Mutating a helical minibinder against a sponge death domain

Target, a death domain-containing protein from Amphimedon queenslandica: AETSESPPSKRSRTVQPTGLLDTSNLIDVLDVLGKHGYSGVSYYKLGLRLGLHSGTLDVIEKDNKGDTNSCLRKCLTAWLEQRDSVMRRGRPTYDTLIQALRDEGENAVADGIERDINSKE

Starting binder, 70 residues: SIYARYRRFMERYAALQAKIQRRQRYIRRNRRRGGANQQQLRIQEEILELLIQEMNDVFLDFFLDLLLSQ

Predicted starting complex, target first:
Amino acid sequence: AETSESPPSKRSRTVQPTGLLDTSNLIDVLDVLGKHGYSGVSYYKLGLRLGLHSGTLDVIEKDNKGDTNSCLRKCLTAWLEQRDSVMRRGRPTYDTLIQALRDEGENAVADGIERDINSKE
Amino acid sequence: SIYARYRRFMERYAALQAKIQRRQRYIRRNRRRGGANQQQLRIQEEILELLIQEMNDVFLDFFLDLLLSQ
Repeated sequence: AETSESPPSKRSRTVQPTGLLDTSNLIDVLDVLGKHGYSGVSYYKLGLRLGLHSGTLDVIEKDNKGDTNSCLRKCLTAWLEQRDSVMRRGRPTYDTLIQALRDEGENAVADGIERDINSKE
Repeated sequence: SIYARYRRFMERYAALQAKIQRRQRYIRRNRRRGGANQQQLRIQEEILELLIQEMNDVFLDFFLDLLLSQ
């Protein structure tokens, strides 16, 4: 079994993408949103800003009927999967999420997330 | 098939148009009201803008698909 998920570093030519999120990051994204007070009640509009289509969001809403936490989780999952027009609006990164939150007027949440990702570096 | 793709596009366009029209009527009816629905009105105006953007994206995807398939 060799090789590492980690590339050989002898030549420094293998560079992992930085900033790009996927579904393995879902828990962290949900945690940082909750830490900074994002309630999720406006997940539908956030999903549209992130590039999800209204048809996708309608299905999420219907399938989860008033369970805001489940709706938000499924919305962010679809975003991290790059569904619909997500690629037109920006790749799934914390910077994209922060900008979408600012466009929503959730500036305190966006500021908190920005501080957290900057302090981890 | 191309016919299935065209039918799906038409269904999505029609559904999206209905969502847009419903919100346009809501906004028109409620614009005259003072404070009671003002936050909700702003939310619906933002959603309307995003739905129009979605419609443009759906149209562009279909149009590009036609051009690339020649």

The site on the target comprised Tyr44, Lys45, Leu48, Arg49, Ser54, Gly55, Asp58, Arg88, Arg89 and Asp103 in helices, and His53, Asp84 and Ser85 in loops. The binder met it mainly through helix 2, with Arg12 and Lys19 reaching over from helix 1. All structures and binding effects here were computed, and however believable, none was measured. Every mutation was in the binder, and each mutant was built from and compared with the reference, meaning the best design so far, initially the starting one.

The first mutant combined Glu46Gln and Glu54Leu. Glu46 had formed salt bridges with target Lys45 and Arg49, while Glu54 had rested against target His53 and Ser54, hydrogen bonding to the serine's side chain and backbone. The mutant came out far behind in the prediction, with no reliable binding pose. Glutamine lacks the charge and leucine's side chain cannot hydrogen bond, so either loss could have been responsible.

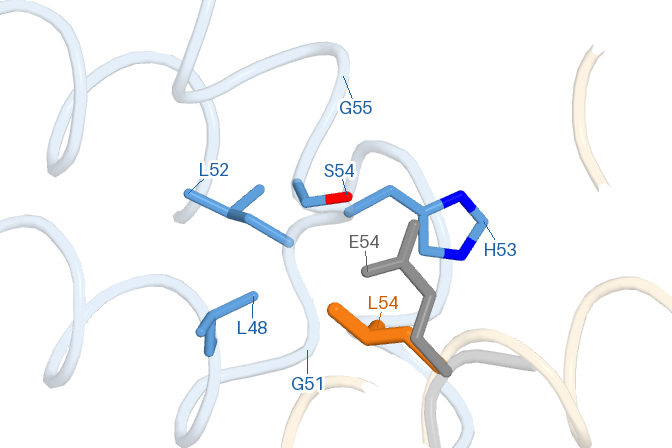
Glu54Leu overlaid on the reference pose near target His53 and Ser54, with the old side chain gray, the new one orange and target residues blue. Here and below, any dashes link polar atoms that lie close in one sampled model; the text counts only contacts that most of the models share.

Lys19Phe was paired with Leu50Ser. Lys19 had hydrogen bonded to target Ser54 and formed a salt bridge with target Asp58; Leu50 had lain against target Leu48 and Arg49. This pair ranked far worse and could not be placed on the target with confidence. It probably suffered from losing a charged anchor, a hydrophobic contact, or both.

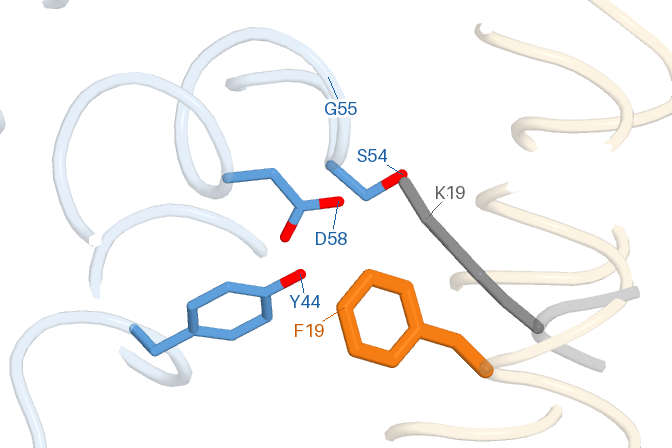
Lys19Phe with target Tyr44, Ser54, Gly55 and Asp58.

Lys19Leu, Glu46Trp and Leu51Tyr replaced the partner of target Asp58, the partner of target Lys45 and Arg49, and a leucine that only grazed target Leu48 and Ser54. Together they were predicted to weaken binding greatly, and no dependable pose emerged. The loss of salt bridges on both helices was a likely cause, leaving the tyrosine's own effect unknown.

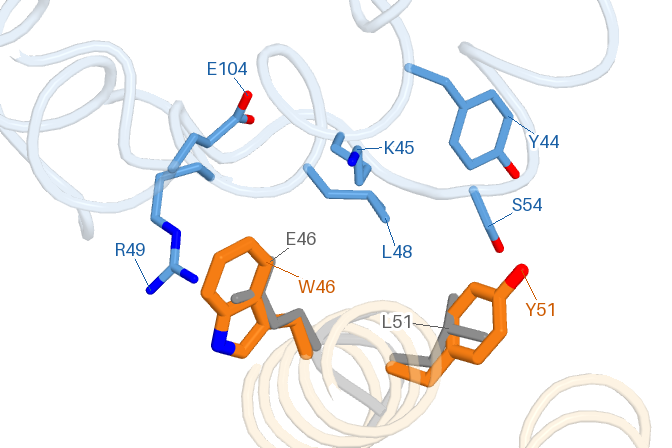
Glu46Trp and Leu51Tyr with target Tyr44, Lys45, Leu48, Arg49, Ser54 and Glu104.

Next came Glu46Asp, Leu50Ala and Asp61Glu. Glu46 and Leu50 had covered the target's Lys45, Leu48 and Arg49 patch, and Asp61 had formed a salt bridge with target Arg88. The mutant ranked far worse, its position on the target uncertain. Every charge was preserved, which suggested that the reach of the acids or the bulk of Leu50 also mattered.

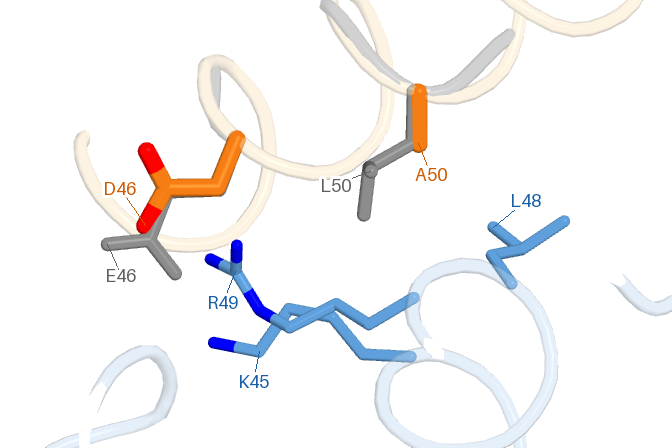
Glu46Asp and Leu50Ala overlaid on the reference pose beside target Lys45, Leu48 and Arg49.

Leu64Phe changed a residue near the end of helix 2 that had only brushed target Arg88. The prediction was essentially level, and the reference stayed. Phe64 found no lasting contact, although binder Asp57 gained a salt bridge with Arg88. Extra hydrophobic bulk seemed to offer nothing here.

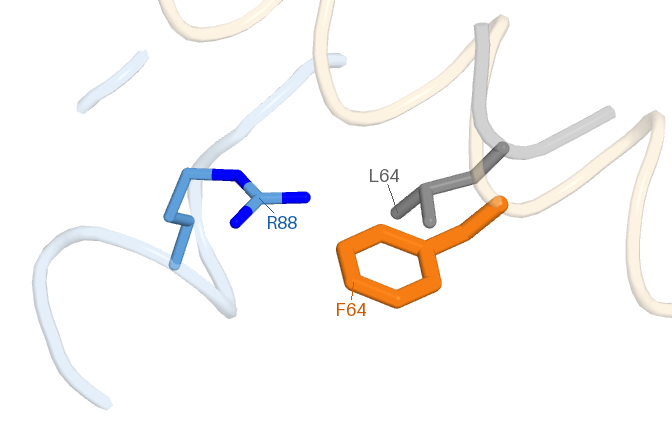
Leu64Phe beside target Arg88.

Arg12Gly, Leu51His and Val58His were made together. Arg12 had hydrogen bonded to target His53, Val58 had just reached that same histidine, and Leu51 had lightly touched target Leu48 and Ser54. The combination was expected to reduce affinity. His51 settled against Leu48, but neither Gly12 nor His58 held on to the target. Leaving target His53 less covered, or loosening helix 1 with a glycine, might have accounted for the drop.

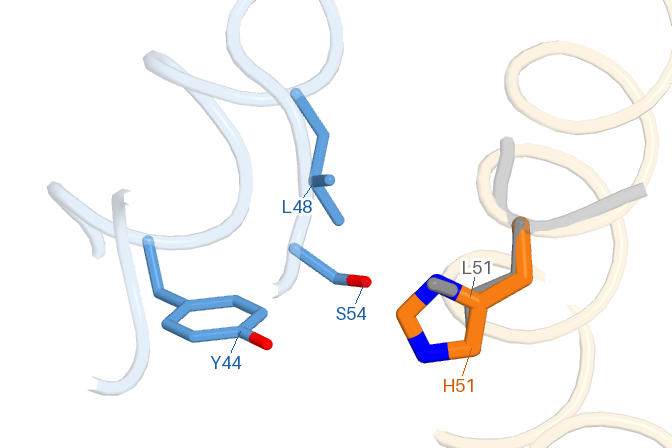
Leu51His with target Tyr44, Leu48 and Ser54.

Leu64Asp returned to the leucine at the fringe of target Arg88. This mutant came out ahead in the prediction and became the reference. Asp64 formed a salt bridge with Arg88; elsewhere, binder Val58 now sat against target His53 and binder Asp61 hydrogen bonded to target Ser85. As a lone mutation it could take the credit, and the contrast with phenylalanine suggested that this arginine preferred an opposite charge to a greasy neighbor.

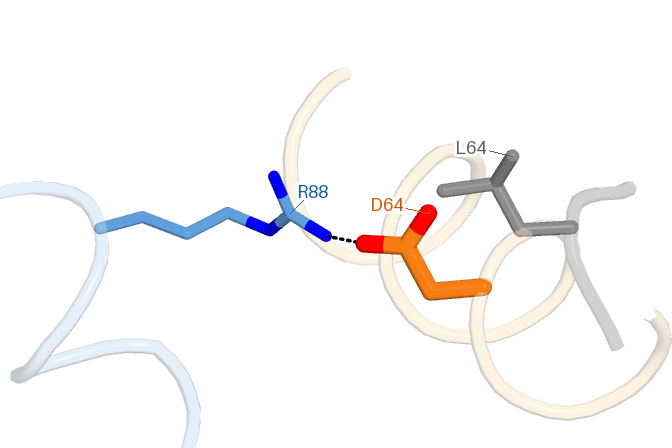
Leu64Asp beside target Arg88.

Leu51Tyr and Val58Ile enlarged helix 2 residues that, in the new reference, rested on target Leu48 and His53, respectively. The pair was predicted to strengthen binding, and both mutations were carried forward. Tyr51 spanned target Leu48 and Ser54, while Ile58 kept the contact with His53. Fuller coverage of the surface was a plausible reason, though the gain could not be divided between them. Tyrosine at 51 was evidently tolerated with Lys19 and Glu46 intact.

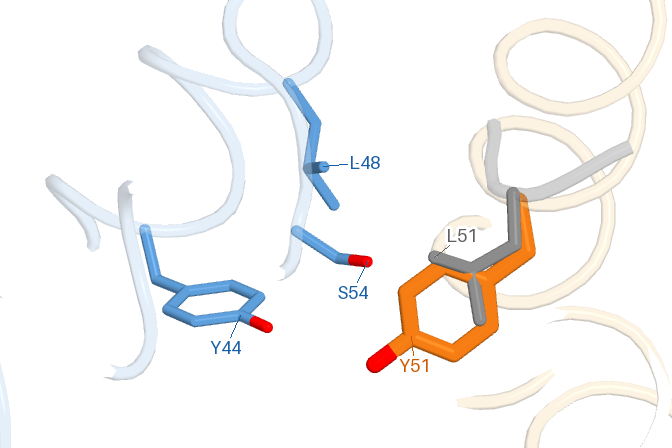
Leu51Tyr with target Tyr44, Leu48 and Ser54.

Arg28Ala shortened a helix 1 residue that had no regular partner on the target. It ranked about the same and was not kept. The alanine made no contact either, as fitted a position outside the interface.

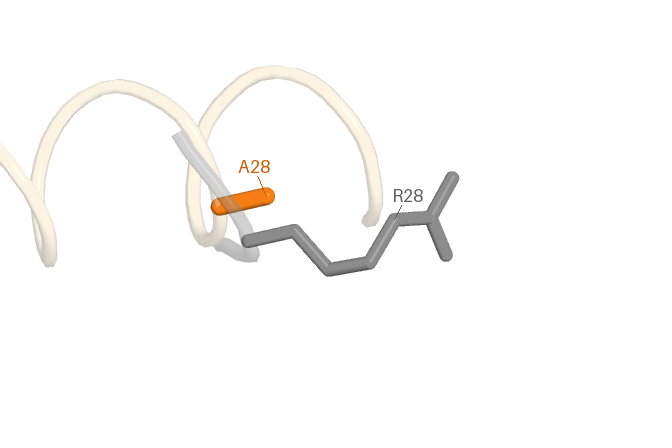
Arg28Ala, with no target residue near enough to draw.

Ile47Ser was combined with Glu54Leu. Ile47 had leaned on target Lys45, and Glu54 had held target His53 and Ser54 through packing and hydrogen bonds. The mutant fell far behind in the prediction, with no trustworthy pose. Glu54Leu had now accompanied this result twice, pointing toward the lost hydrogen bonds, although giving up the isoleucine's packing could have contributed.

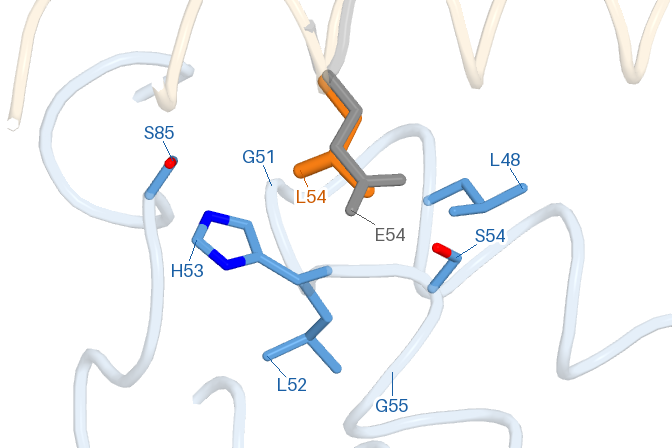
Glu54Leu overlaid on the reference pose near target Leu48, His53, Ser54 and Ser85.

Ile47Ala and Asp61Glu altered the residue lying against target Lys45 and the acid that bonded to target Ser85 and Arg88. The result ranked worse. Glu61 kept both the hydrogen bond and the salt bridge, whereas Ala47 no longer reached Lys45. Lost packing along the lysine's hydrocarbon stem was the likelier cause, though a cost from the longer acid could not be excluded.

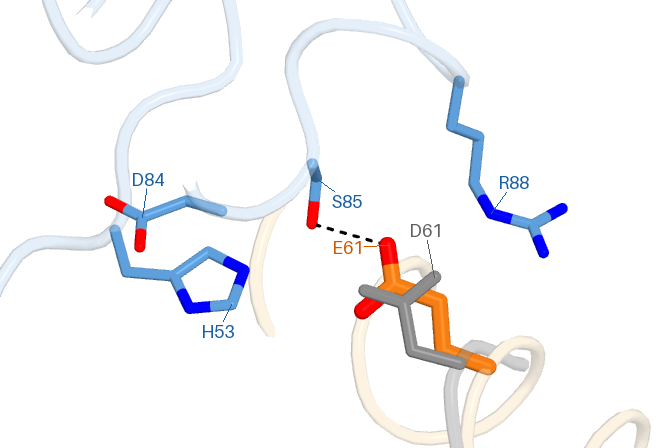
Asp61Glu with target His53, Asp84, Ser85 and Arg88.

Ile52Phe changed a helix 2 residue with no persistent target contact. Predicted binding hardly moved, and the reference stood. Phe52 also stayed clear of the target. Its neighbor Tyr51 picked up a hydrogen bond to target Tyr44, without any evident benefit.

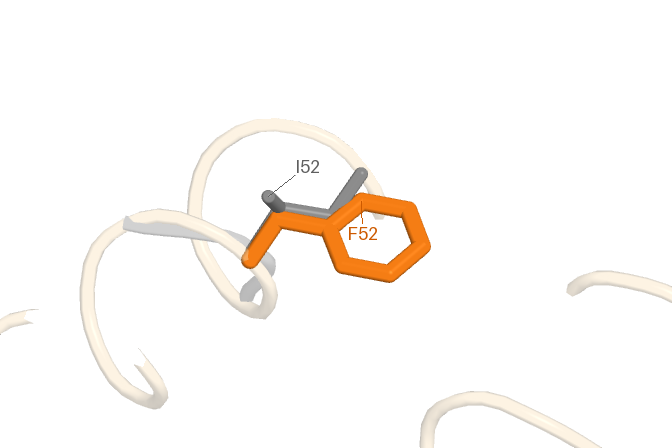
Ile52Phe, with no target residue within drawing range.

Lys19His replaced the helix 1 lysine that hydrogen bonded to target Ser54 and paired with target Asp58. This single mutation was expected to reduce affinity. His19 managed a hydrogen bond to Asp58, but the salt bridge and the bond to Ser54 were gone. Histidine is shorter and mostly uncharged, so the position appeared to need lysine's reach and positive charge.

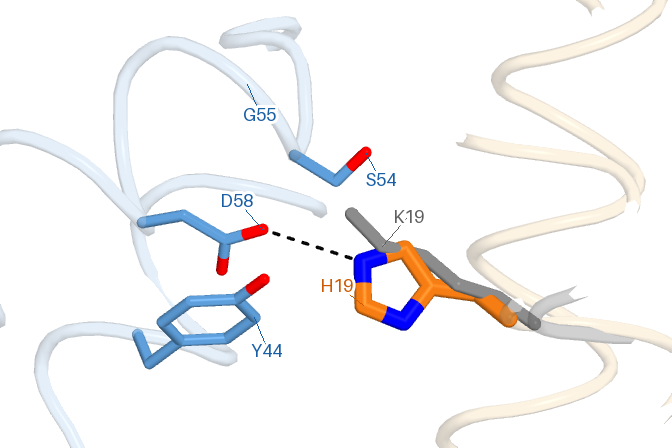
Lys19His with target Tyr44, Ser54, Gly55 and Asp58.

Tyr51Phe went in with Asp57Val. Tyr51 had covered target Leu48 and Ser54, and Asp57 had nestled against target Ser85 and Arg88 while forming a salt bridge with target Arg89. The mutant ranked far worse. Phe51 lay against target Tyr44 and Leu48, Val57 kept only the packing with Arg88, and binder Ile58 came away from target His53. Removing an acid beside the arginines seemed the larger chemical insult, but the missing tyrosine hydroxyl was not tested separately.

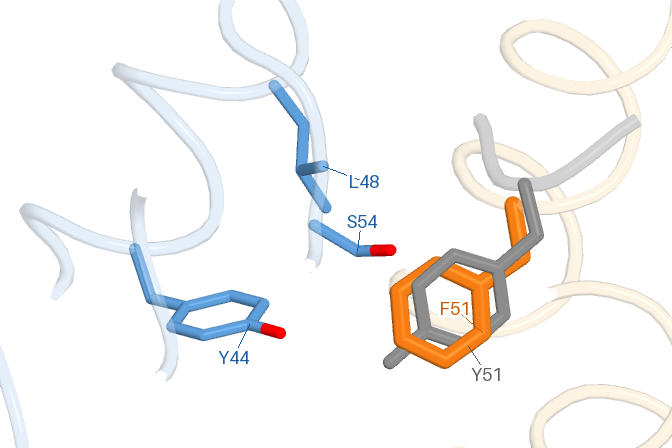
Tyr51Phe with target Tyr44, Leu48 and Ser54.

Asn56Glu put an acid at a helix 2 position that had not engaged the target. It came out roughly even in the prediction and was set aside. Glu56 only skimmed target Arg89, suggesting that a negative charge had to be well placed to help.

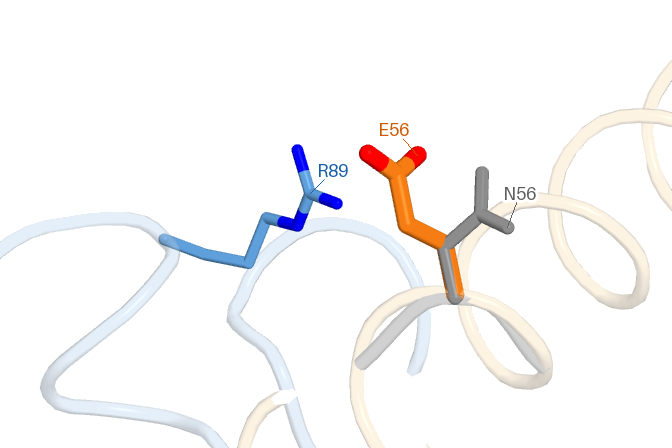
Asn56Glu near target Arg89.

Another mutant carried Arg12Leu and Leu16Val on helix 1 and Ile43Asp on helix 2. In this reference neither Arg12 nor Ile43 had a stable target contact, and Leu16 merely grazed target Ser54. The trio was expected to enhance affinity and became the reference. Leu12, Val16 and Asp43 made only glancing contact with target His53, Ser54 and Lys45, respectively, too little to explain the gain. A more negative binder might have suited the basic site, but no mutation was isolated.

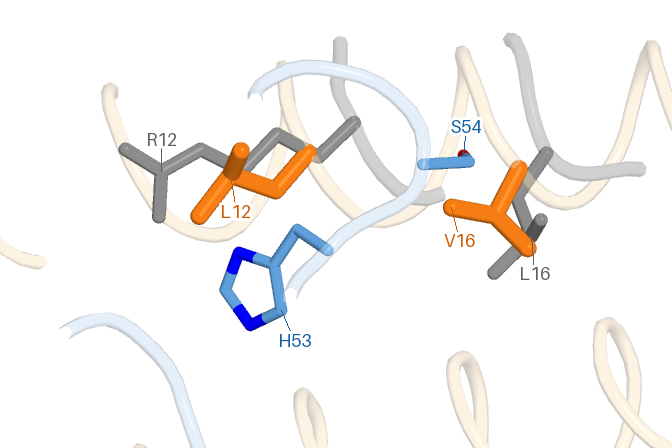
Leu16Val and Arg12Leu with target His53 and Ser54.

Tyr51Lys and Ile58Val replaced the ring over target Leu48 and Ser54 and the isoleucine against target His53. They were predicted to weaken binding substantially. Val58 still met His53, but Lys51 made only faint contact with target Tyr44, Leu48 and Ser54, and binder Lys19 lost its hold on target Ser54 and Asp58. Valine had served in earlier references, so suspicion fell mainly on the lysine, which put a positive charge over a hydrophobic patch close to Lys19.

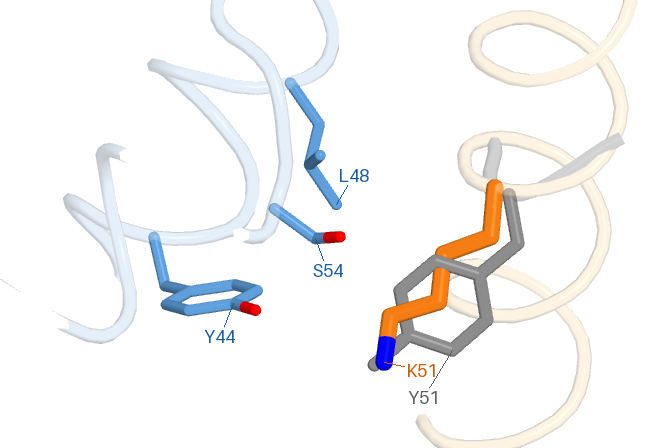
Tyr51Lys with target Tyr44, Leu48 and Ser54.

Leu12Phe, Glu54Leu and Asp57Arg were tried together. Leu12 had brushed target His53, Glu54 had hydrogen bonded to target Ser54, and Asp57 had paired with target Arg89. The mutant came out far behind in the prediction and had no convincing pose. Besides losing the Glu54 hydrogen bonds, it brought an arginine toward target Arg88 and Arg89, where repulsion was likely.

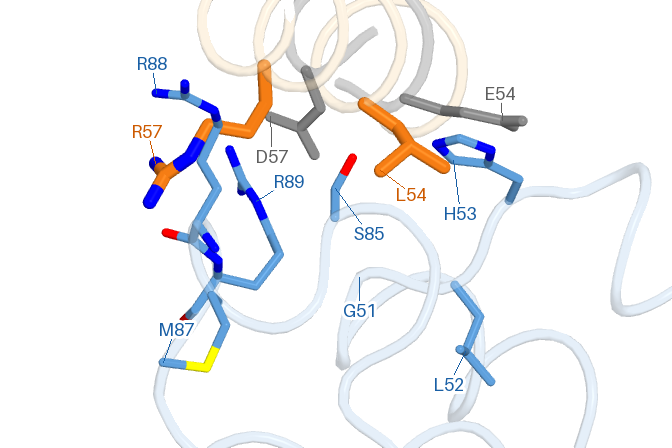
Glu54Leu and Asp57Arg overlaid on the reference pose near target His53, Ser85, Arg88 and Arg89.

The best design overall carried Arg12Leu, Leu16Val, Ile43Asp, Leu51Tyr, Val58Ile and Leu64Asp. It ranked far better than the starting binder, and its interface was predicted with confidence.

Final binder: SIYARYRRFMELYAAVQAKIQRRQRYIRRNRRRGGANQQQLRDQEEILELYIQEMNDIFLDFFDDLLLSQ

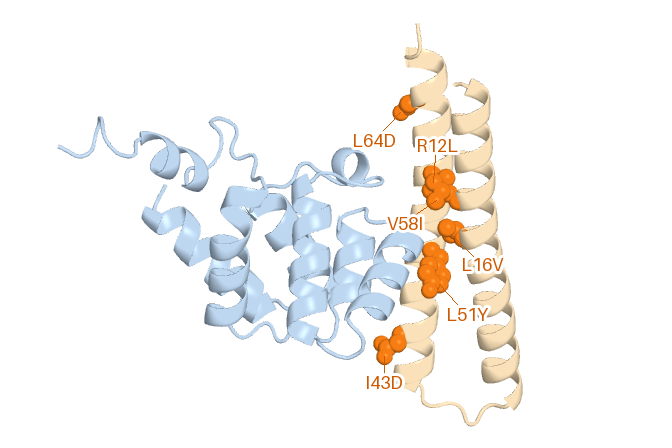
The whole final complex, with the target pale blue, the binder pale orange and the side chains that differ from the start as orange spheres.

For this target, the predictions favored a helix presenting acids to the basic residues at both ends of the site: binder Glu46 to target Lys45 and Arg49, binder Asp57 to target Arg89, and binder Asp61 and Asp64 to target Arg88. In the middle they favored Glu54 hydrogen bonding to target Ser54, and from helix 1 a long, positive Lys19 reaching target Ser54 and Asp58. Around these polar anchors they favored substantial packing side chains: Ile47 on target Lys45, Leu50 on target Lys45, Leu48 and Arg49, Tyr51 on target Leu48 and Ser54, and Ile58 on target His53. Binder Gln53 also hydrogen bonded to target Arg89 and binder Leu60 lay against target Arg88, though neither was varied.

The predictions went against mutants that removed the charge at binder positions 19, 46, 54 or 57, shrank 47 or 50, or placed a positive residue at 51 or 57. The single mutations tried at 28, 52 and 56 made little difference. Support was most direct for Lys19 and Asp64, whose positions were tested alone; the other preferences were inferred from combined mutations.